Nanobody design against Unc-45 myosin chaperone A

The site on rodent Unc-45 myosin chaperone A poses a problem of mixed chemistry. Leucines, an alanine and a cysteine lie among acidic side chains on a mostly helical surface, so a binder has to cover nonpolar groups while leaving the nearby carboxylates either solvated or paired. The binder here is a nanobody. Every structure and outcome below comes from computation, and none rests on a binding measurement.

Target sequence: MTASSAEQLRKEGNELFKCGDYEGALTAYTQALDLGATPQDRAVLHRNRAACHLKLEEYEKAETEASKAVLTLETGVPSPTSV

Starting nanobody: QVQLVESGGGLVQAGGSLRLSCAASGRTDSTKAMGWFRQAPGKEREIVGAINLDDGKTYYADSVRGRVTISRDYAQNTVYLQMNSLKPEDTAVYYCAAGPRSGWFLIRREKMYDYWGQGTQVTVSS

The predicted pose of the binder on its target:
Amino acid sequence: MTASSAEQLRKEGNELFKCGDYEGALTAYTQALDLGATPQDRAVLHRNRAACHLKLEEYEKAETEASKAVLTLETGVPSPTSV
Amino acid sequence: QVQLVESGGGLVQAGGSLRLSCAASGRTDSTKAMGWFRQAPGKEREIVGAINLDDGKTYYADSVRGRVTISRDYAQNTVYLQMNSLKPEDTAVYYCAAGPRSGWFLIRREKMYDYWGQGTQVTVSS
């Protein structure tokens, strides 16, 4: 596995999302979470995964990911935009 | 503009080897990745492997892992695909592609490539 920062993998996922490759974006976001993304980044990654699942019409999975993003924020972890 | 010309395709017996070349010309200074894709009749085009031109790291699809190697020649702006232990299932048109992005997951994805060659036929007989 190539060593990459969670931030770099999130950016790669964003590029894939912009071009409509939602499954590729999911893979990159998942790897970013697996690399031990910072608490600030986990909420963003869950939100991004929810967006991918919405585009793939996987609504239950999208709801689950959105809930994880909210839970991360409720535990006192700053949102990515508020730090 | 970037032009890509594949060569080296042909007929080979199962178990044999073949080396494909992809010569790049034109404005190649913004190219950050090159990839090899293949399309068998009636199937979708799939990645075979790719190289990040910034750091030289390579990715190979599971279906070819251990049997192919990508290398490059800076002096000739050429990327090679060495294929060994060929199987009839490797029969396809092979395409070279080039794109402006070199991320680890990006180089695997067809949509990240802006320039494509016309393809070269590889046929592996049993």

Numbering is sequential along each chain and follows no antibody scheme. The starting nanobody contacts the target through CDR3. Its Phe105, Leu106, Lys111 and Met112 supply packing, while its Arg101 and Arg109 form salt bridges with target Glu15 and Asp21, respectively. Each step mutates the parent sequence, meaning the best design so far, and is compared with it.

Step 1 changes Gly103 to Asn and Trp104 to Arg in CDR3, and the variant underperforms the parent sequence in silico by a wide margin. Originally Gly103 only grazes target Glu12, to which the Trp104 backbone makes a hydrogen bond. The variant has no reliable pose, so its contacts are unknown, and this pair alone cannot show which mutation is responsible.

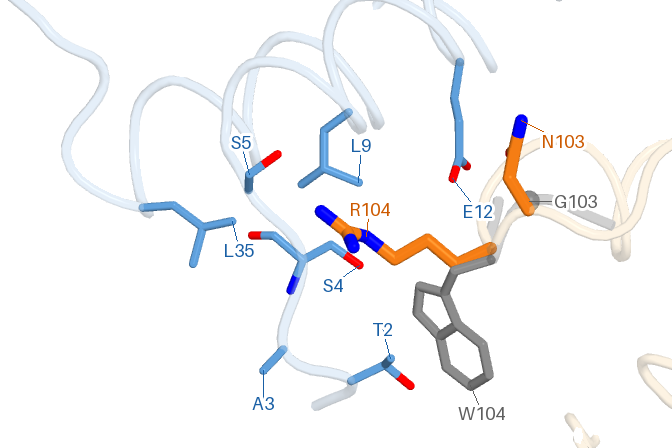
Gly103 to Asn and Trp104 to Arg are laid onto the parent pose, with old side chains in gray, new ones in orange and target residues, including Ser4, Leu9 and Glu12, in blue. Each close-up shows one of several predicted models, with close polar atoms joined by dashes; some don't hold up in repeat predictions, and the text doesn't count them.

In step 2, Leu106 to Phe in CDR3 underperforms heavily in silico. The leucine rests against Glu12, Glu15 and Leu16 on a target helix, whereas the phenylalanine variant cannot be placed with confidence. Both side chains are hydrophobic, which suggests that the larger, flat ring has an unsuitable shape for this spot.

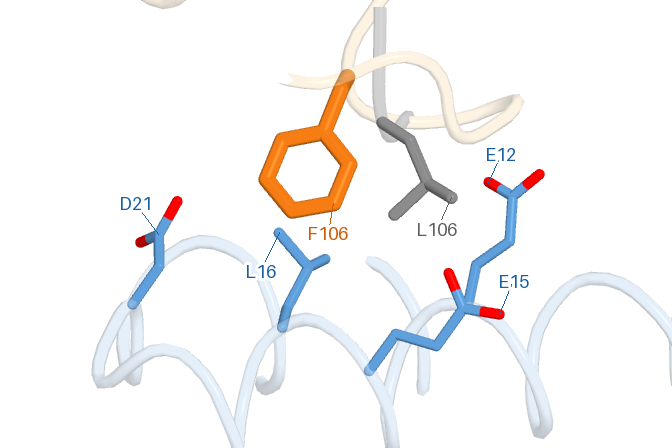
Leu106 to Phe is shown beside target Glu12, Glu15, Leu16 and Asp21.

Step 3 pairs Arg101 to Tyr with Met112 to Leu, both in CDR3, and underperforms in silico. In the parent sequence, Arg101 pairs with target Glu15 and Met112 lies against target Leu16 and Cys19. No dependable pose emerges for the variant. Tyrosine cannot keep the salt bridge, and branched leucine may fit less well than flexible methionine, but the two effects are not separated.

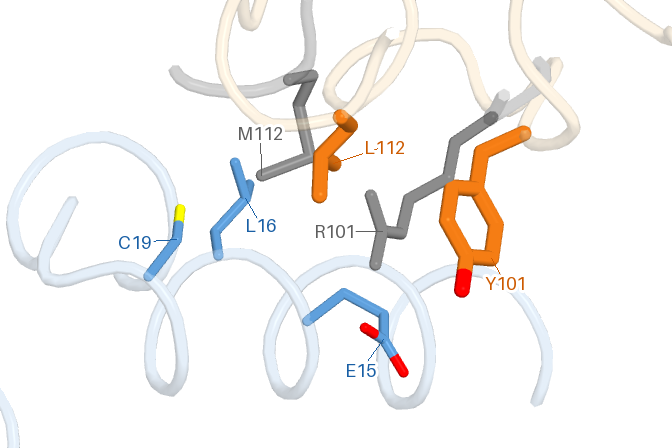
Arg101 to Tyr and Met112 to Leu appear with target Glu15, Leu16 and Cys19.

Gly103 to Arg and Phe105 to Pro make up step 4, which underperforms severely in silico. Phe105 covers target Leu9, Thr27, Ala28 and Gln31, and its backbone bonds to target Glu12. Proline lacks both the aromatic ring and the backbone amide hydrogen, a plausible reason why the variant finds no clear position, although the arginine could be equally disruptive.

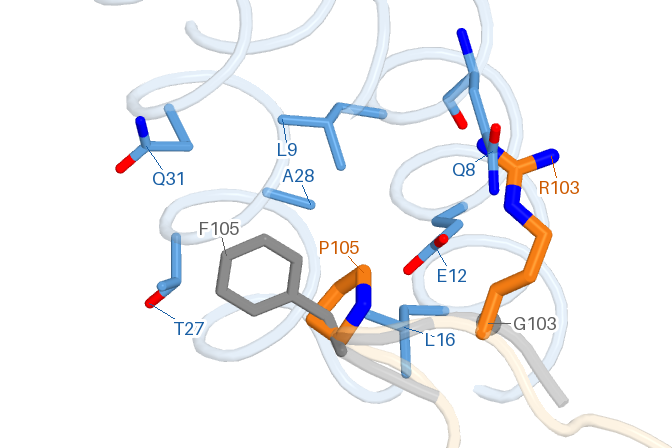
Gly103 to Arg and Phe105 to Pro are overlaid on the parent pose near target Leu9, Glu12, Thr27, Ala28 and Gln31.

Step 5, Asp54 to Glu in CDR2, performs about level with the parent sequence in silico. Neither residue holds a lasting contact with the target, so lengthening the side chain while keeping its charge has little to act on. The mutation is not kept.

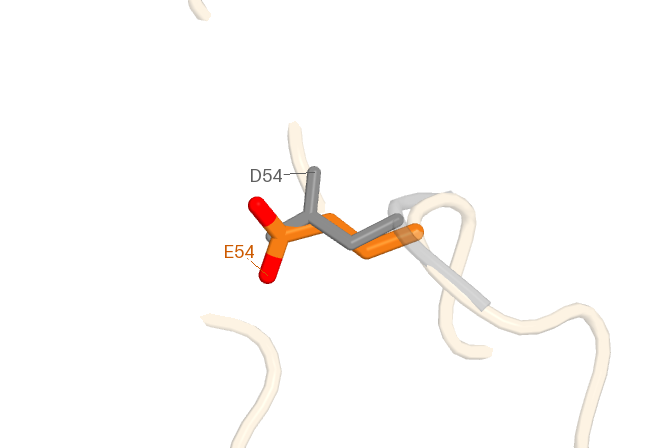
Asp54 to Glu is shown with no target residue near enough to draw.

Step 6 combines Thr31 to Ile in CDR1 with Lys57 to Asn in CDR2, and it outperforms the parent sequence in silico. Position 31 has no stable target contact before or after, and position 57 merely loses a glancing touch on target Thr2. The gains appear in CDR3, where the Leu106 backbone now bonds to target Glu12, Arg109 meets target Gly24, and Lys111 leans on target Asp21. The effect may be indirect, since the mutated residues' own contacts do not explain it. Both mutations are carried forward.

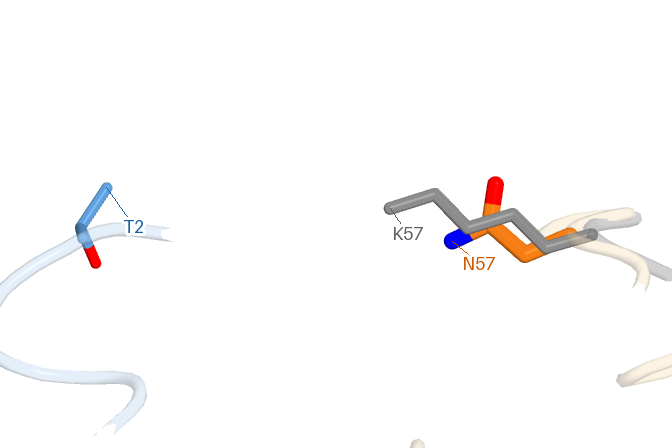
Lys57 to Asn is shown near target Thr2.

With Phe105 to Tyr and Met112 to Leu, step 7 greatly underperforms the new parent sequence in silico. The packing of Phe105 around target Leu9 and Ala28, and of Met112 on target Leu16 and Cys19, gives way to an uncertain pose. Burying a tyrosine hydroxyl could be costly, but Met112 to Leu is shared with step 3 and may contribute.

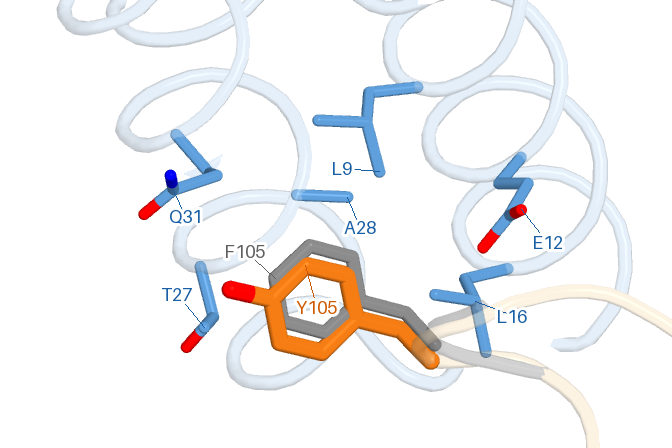
Phe105 to Tyr sits among target Leu9, Leu16, Thr27, Ala28 and Gln31.

Step 8 introduces Phe105 to Gln and Leu106 to Tyr, and in silico it underperforms by a large margin. The original pair provides hydrophobic packing and backbone hydrogen bonds to target Glu12, while the variant has no trustworthy placement. A polar amide at 105 may suit the nonpolar patch poorly, and a ring at 106 may repeat the difficulty of step 2.

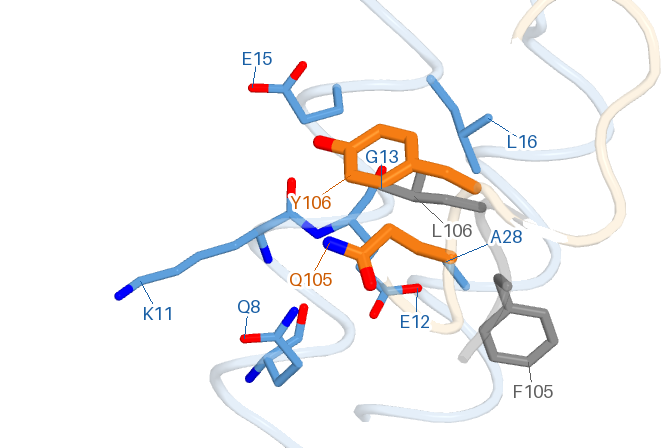
Phe105 to Gln and Leu106 to Tyr are laid onto the parent pose beside target Glu12, Glu15, Leu16 and Ala28.

In step 9, the CDR3 mutations Lys111 to Tyr and Met112 to Phe underperform sharply in silico. Lys111 lies along target Cys19 and Asp21 and donates a hydrogen bond to the backbone of target Gly20, with Met112 alongside on target Leu16 and Cys19. The variant's pose is unresolved. Two rigid rings may be unable to follow a surface that the flexible chains fit.

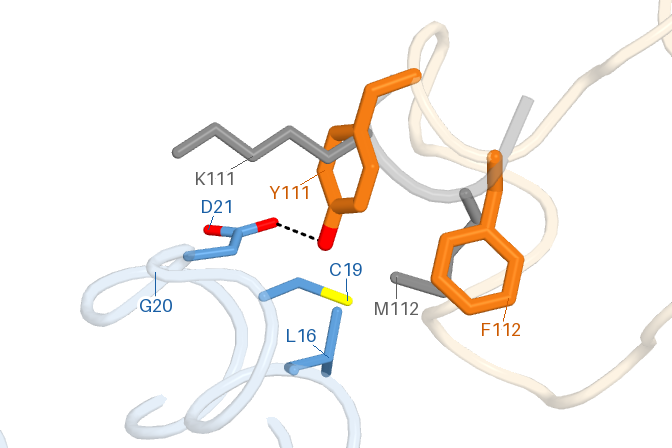
Lys111 to Tyr and Met112 to Phe are drawn with target Leu16, Cys19, Gly20 and Asp21.

Step 10 makes the single mutation Gly103 to Val, which strongly underperforms in silico. The glycine hardly touches target Glu12, yet replacing it leaves no credible pose. Lost contact is therefore an unlikely cause. The loop may need backbone angles that glycine adopts easily, or it may have no room for a side chain.

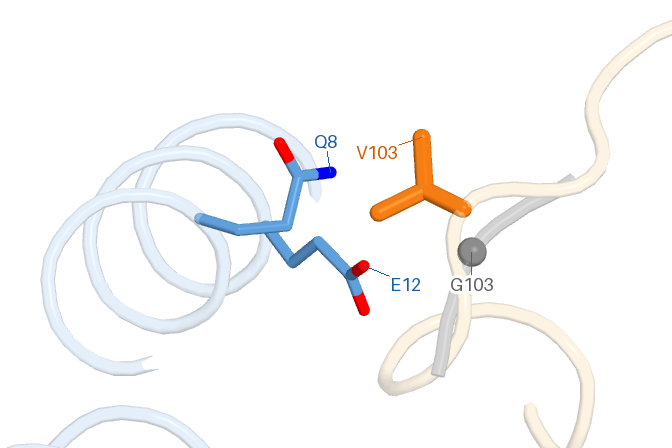
Gly103 to Val is superimposed on the parent pose near target Gln8 and Glu12.

Gly103 to Asn, on its own in step 11, also underperforms by far in silico. The light touch on target Glu12 is again replaced by an uncertain placement. Asparagine is polar and tolerates unusual backbone angles better than valine, so the requirement looks strict. This mutation could by itself account for step 1.

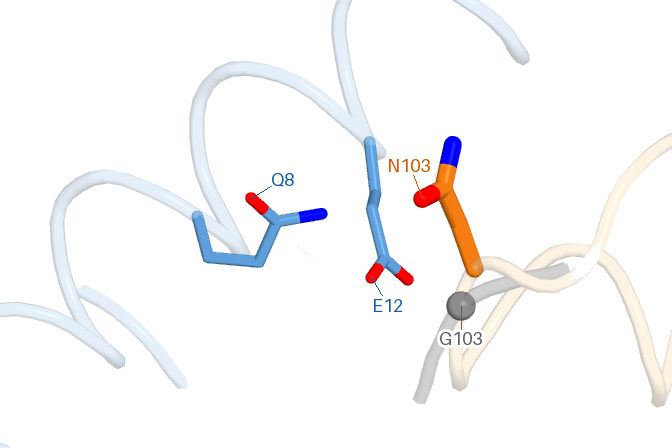
Gly103 to Asn is laid onto the parent pose beside target Gln8 and Glu12.

Step 12 takes Gly103 to Arg, and the design underperforms markedly in silico. Arginine might in principle pair with target Glu12, which the glycine only brushes, but no convincing complex results. Nonpolar, polar and charged replacements all fare badly, pointing to a constraint of space or loop geometry. The loss in step 4 therefore cannot be assigned to proline alone.

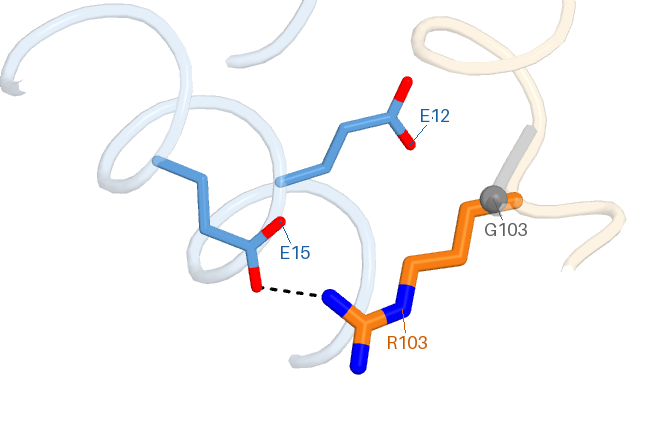
Gly103 to Arg is shown with target Glu12 and Glu15.

Step 13 joins Trp104 to Thr with Leu106 to Asn and substantially underperforms in silico. In the parent sequence, Trp104 rests on target Met1 and Leu9, Leu106 on target Glu12, Glu15 and Leu16, and both backbones bond to Glu12. The variant cannot be positioned reliably. Both mutations remove nonpolar surface, though their separate costs are unknown.

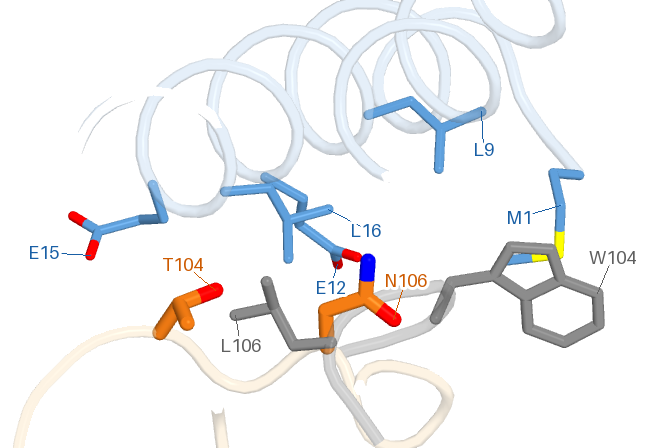
Trp104 to Thr and Leu106 to Asn are overlaid on the parent pose with target Met1, Leu9, Glu12, Glu15 and Leu16.

In step 14, Trp104 to Glu outperforms the parent sequence in silico. The ring's packing against target Met1 and Leu9 is exchanged for a hydrogen bond to target Ser4, while the backbone bond to target Glu12 persists. The large aromatic group thus seems dispensable, and a carboxylate may be tolerated on this acidic site because it reaches a polar partner near the target's N terminus. Glu104 is carried forward.

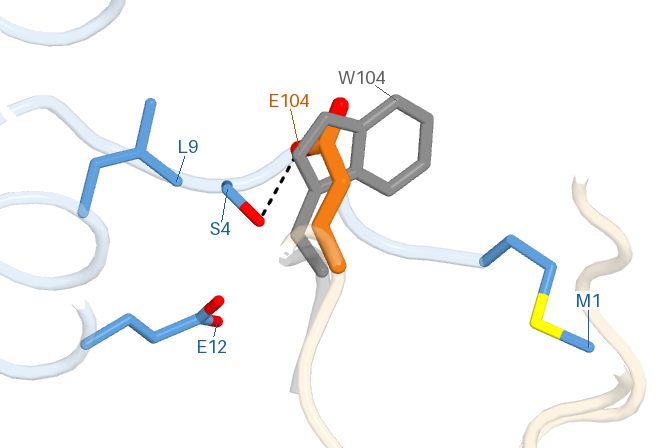
Trp104 to Glu appears beside target Met1, Ser4, Leu9 and Glu12.

Step 15 changes Phe105 to Ile, and the result outperforms its parent sequence in silico. Isoleucine keeps the contacts with target Leu9, Thr27 and Ala28 and the backbone bond to Glu12, while giving up target Gln31 and reaching target Leu16. The neighboring Glu104 also gains packing against target Leu9. A compact, branched hydrocarbon plausibly fits between the target leucines better than a ring does. Ile105 joins the parent sequence.

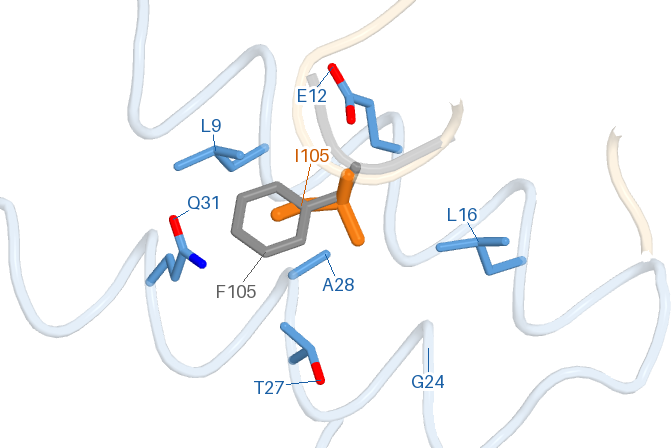
Phe105 to Ile is shown among target Leu9, Leu16, Thr27, Ala28 and Gln31.

Gly103 to Lys and Lys111 to Ile, in step 16, underperform heavily in silico. Beforehand, Gly103 skims target Glu12 and Lys111 contacts target Cys19 and the Gly20 backbone; afterwards the pose is undetermined. The isoleucine side chain cannot donate a hydrogen bond, but steps 10 to 12 suggest that losing the glycine is enough to explain the result.

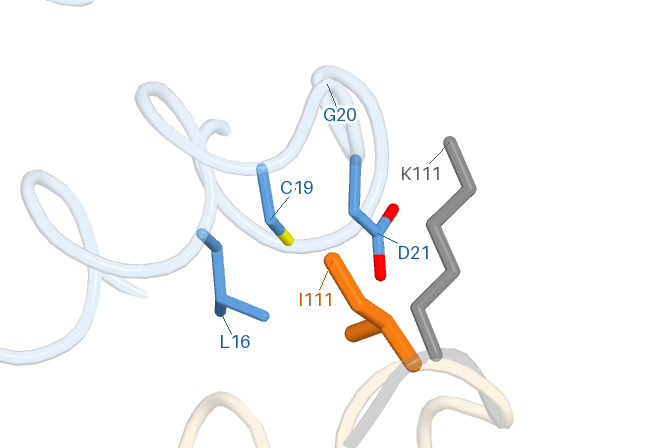
Lys111 to Ile is laid onto the parent pose near target Leu16, Cys19, Gly20 and Asp21.

The best design overall comes from step 15 and carries Thr31 to Ile, Lys57 to Asn, Trp104 to Glu and Phe105 to Ile. It far outperforms the starting nanobody in silico, although its interface is predicted with only moderate confidence.

Final nanobody: QVQLVESGGGLVQAGGSLRLSCAASGRTDSIKAMGWFRQAPGKEREIVGAINLDDGNTYYADSVRGRVTISRDYAQNTVYLQMNSLKPEDTAVYYCAAGPRSGEILIRREKMYDYWGQGTQVTVSS

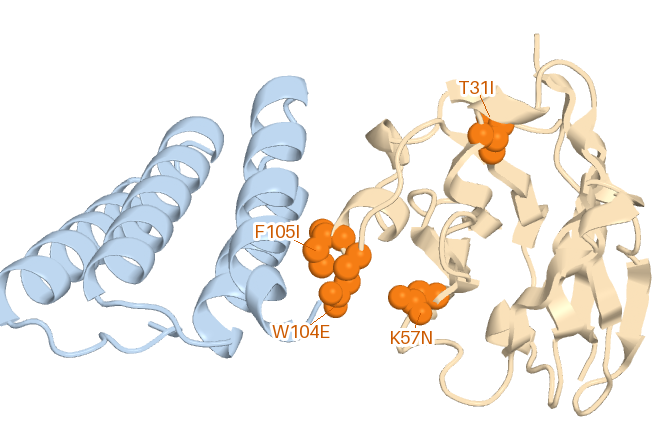
The whole final complex is shown with the target in pale blue, the binder in pale orange and the side chains that differ from the start as orange spheres.

The predictions favor a CDR3 whose backbone at positions 104 to 106 bonds to target Glu12, with aliphatic Ile105 and Leu106 covering the patch around target Leu9 and Leu16. They favor glycine at 103 and prefer glutamate to tryptophan at 104. Around this core, Arg101 and Arg109 pair with target Glu15 and Asp21, while flexible Lys111 and Met112 cover target Cys19, though none of these four is tested alone. Ile31 and Asn57 are supported only as a pair. The changes to avoid are a side chain at 103 and an aromatic ring at 106. On the weaker evidence of paired mutations, the predictions also disfavor polar residues at 105 and 106, proline at 105, rings at 111 and 112, and loss of the positive charge at 101.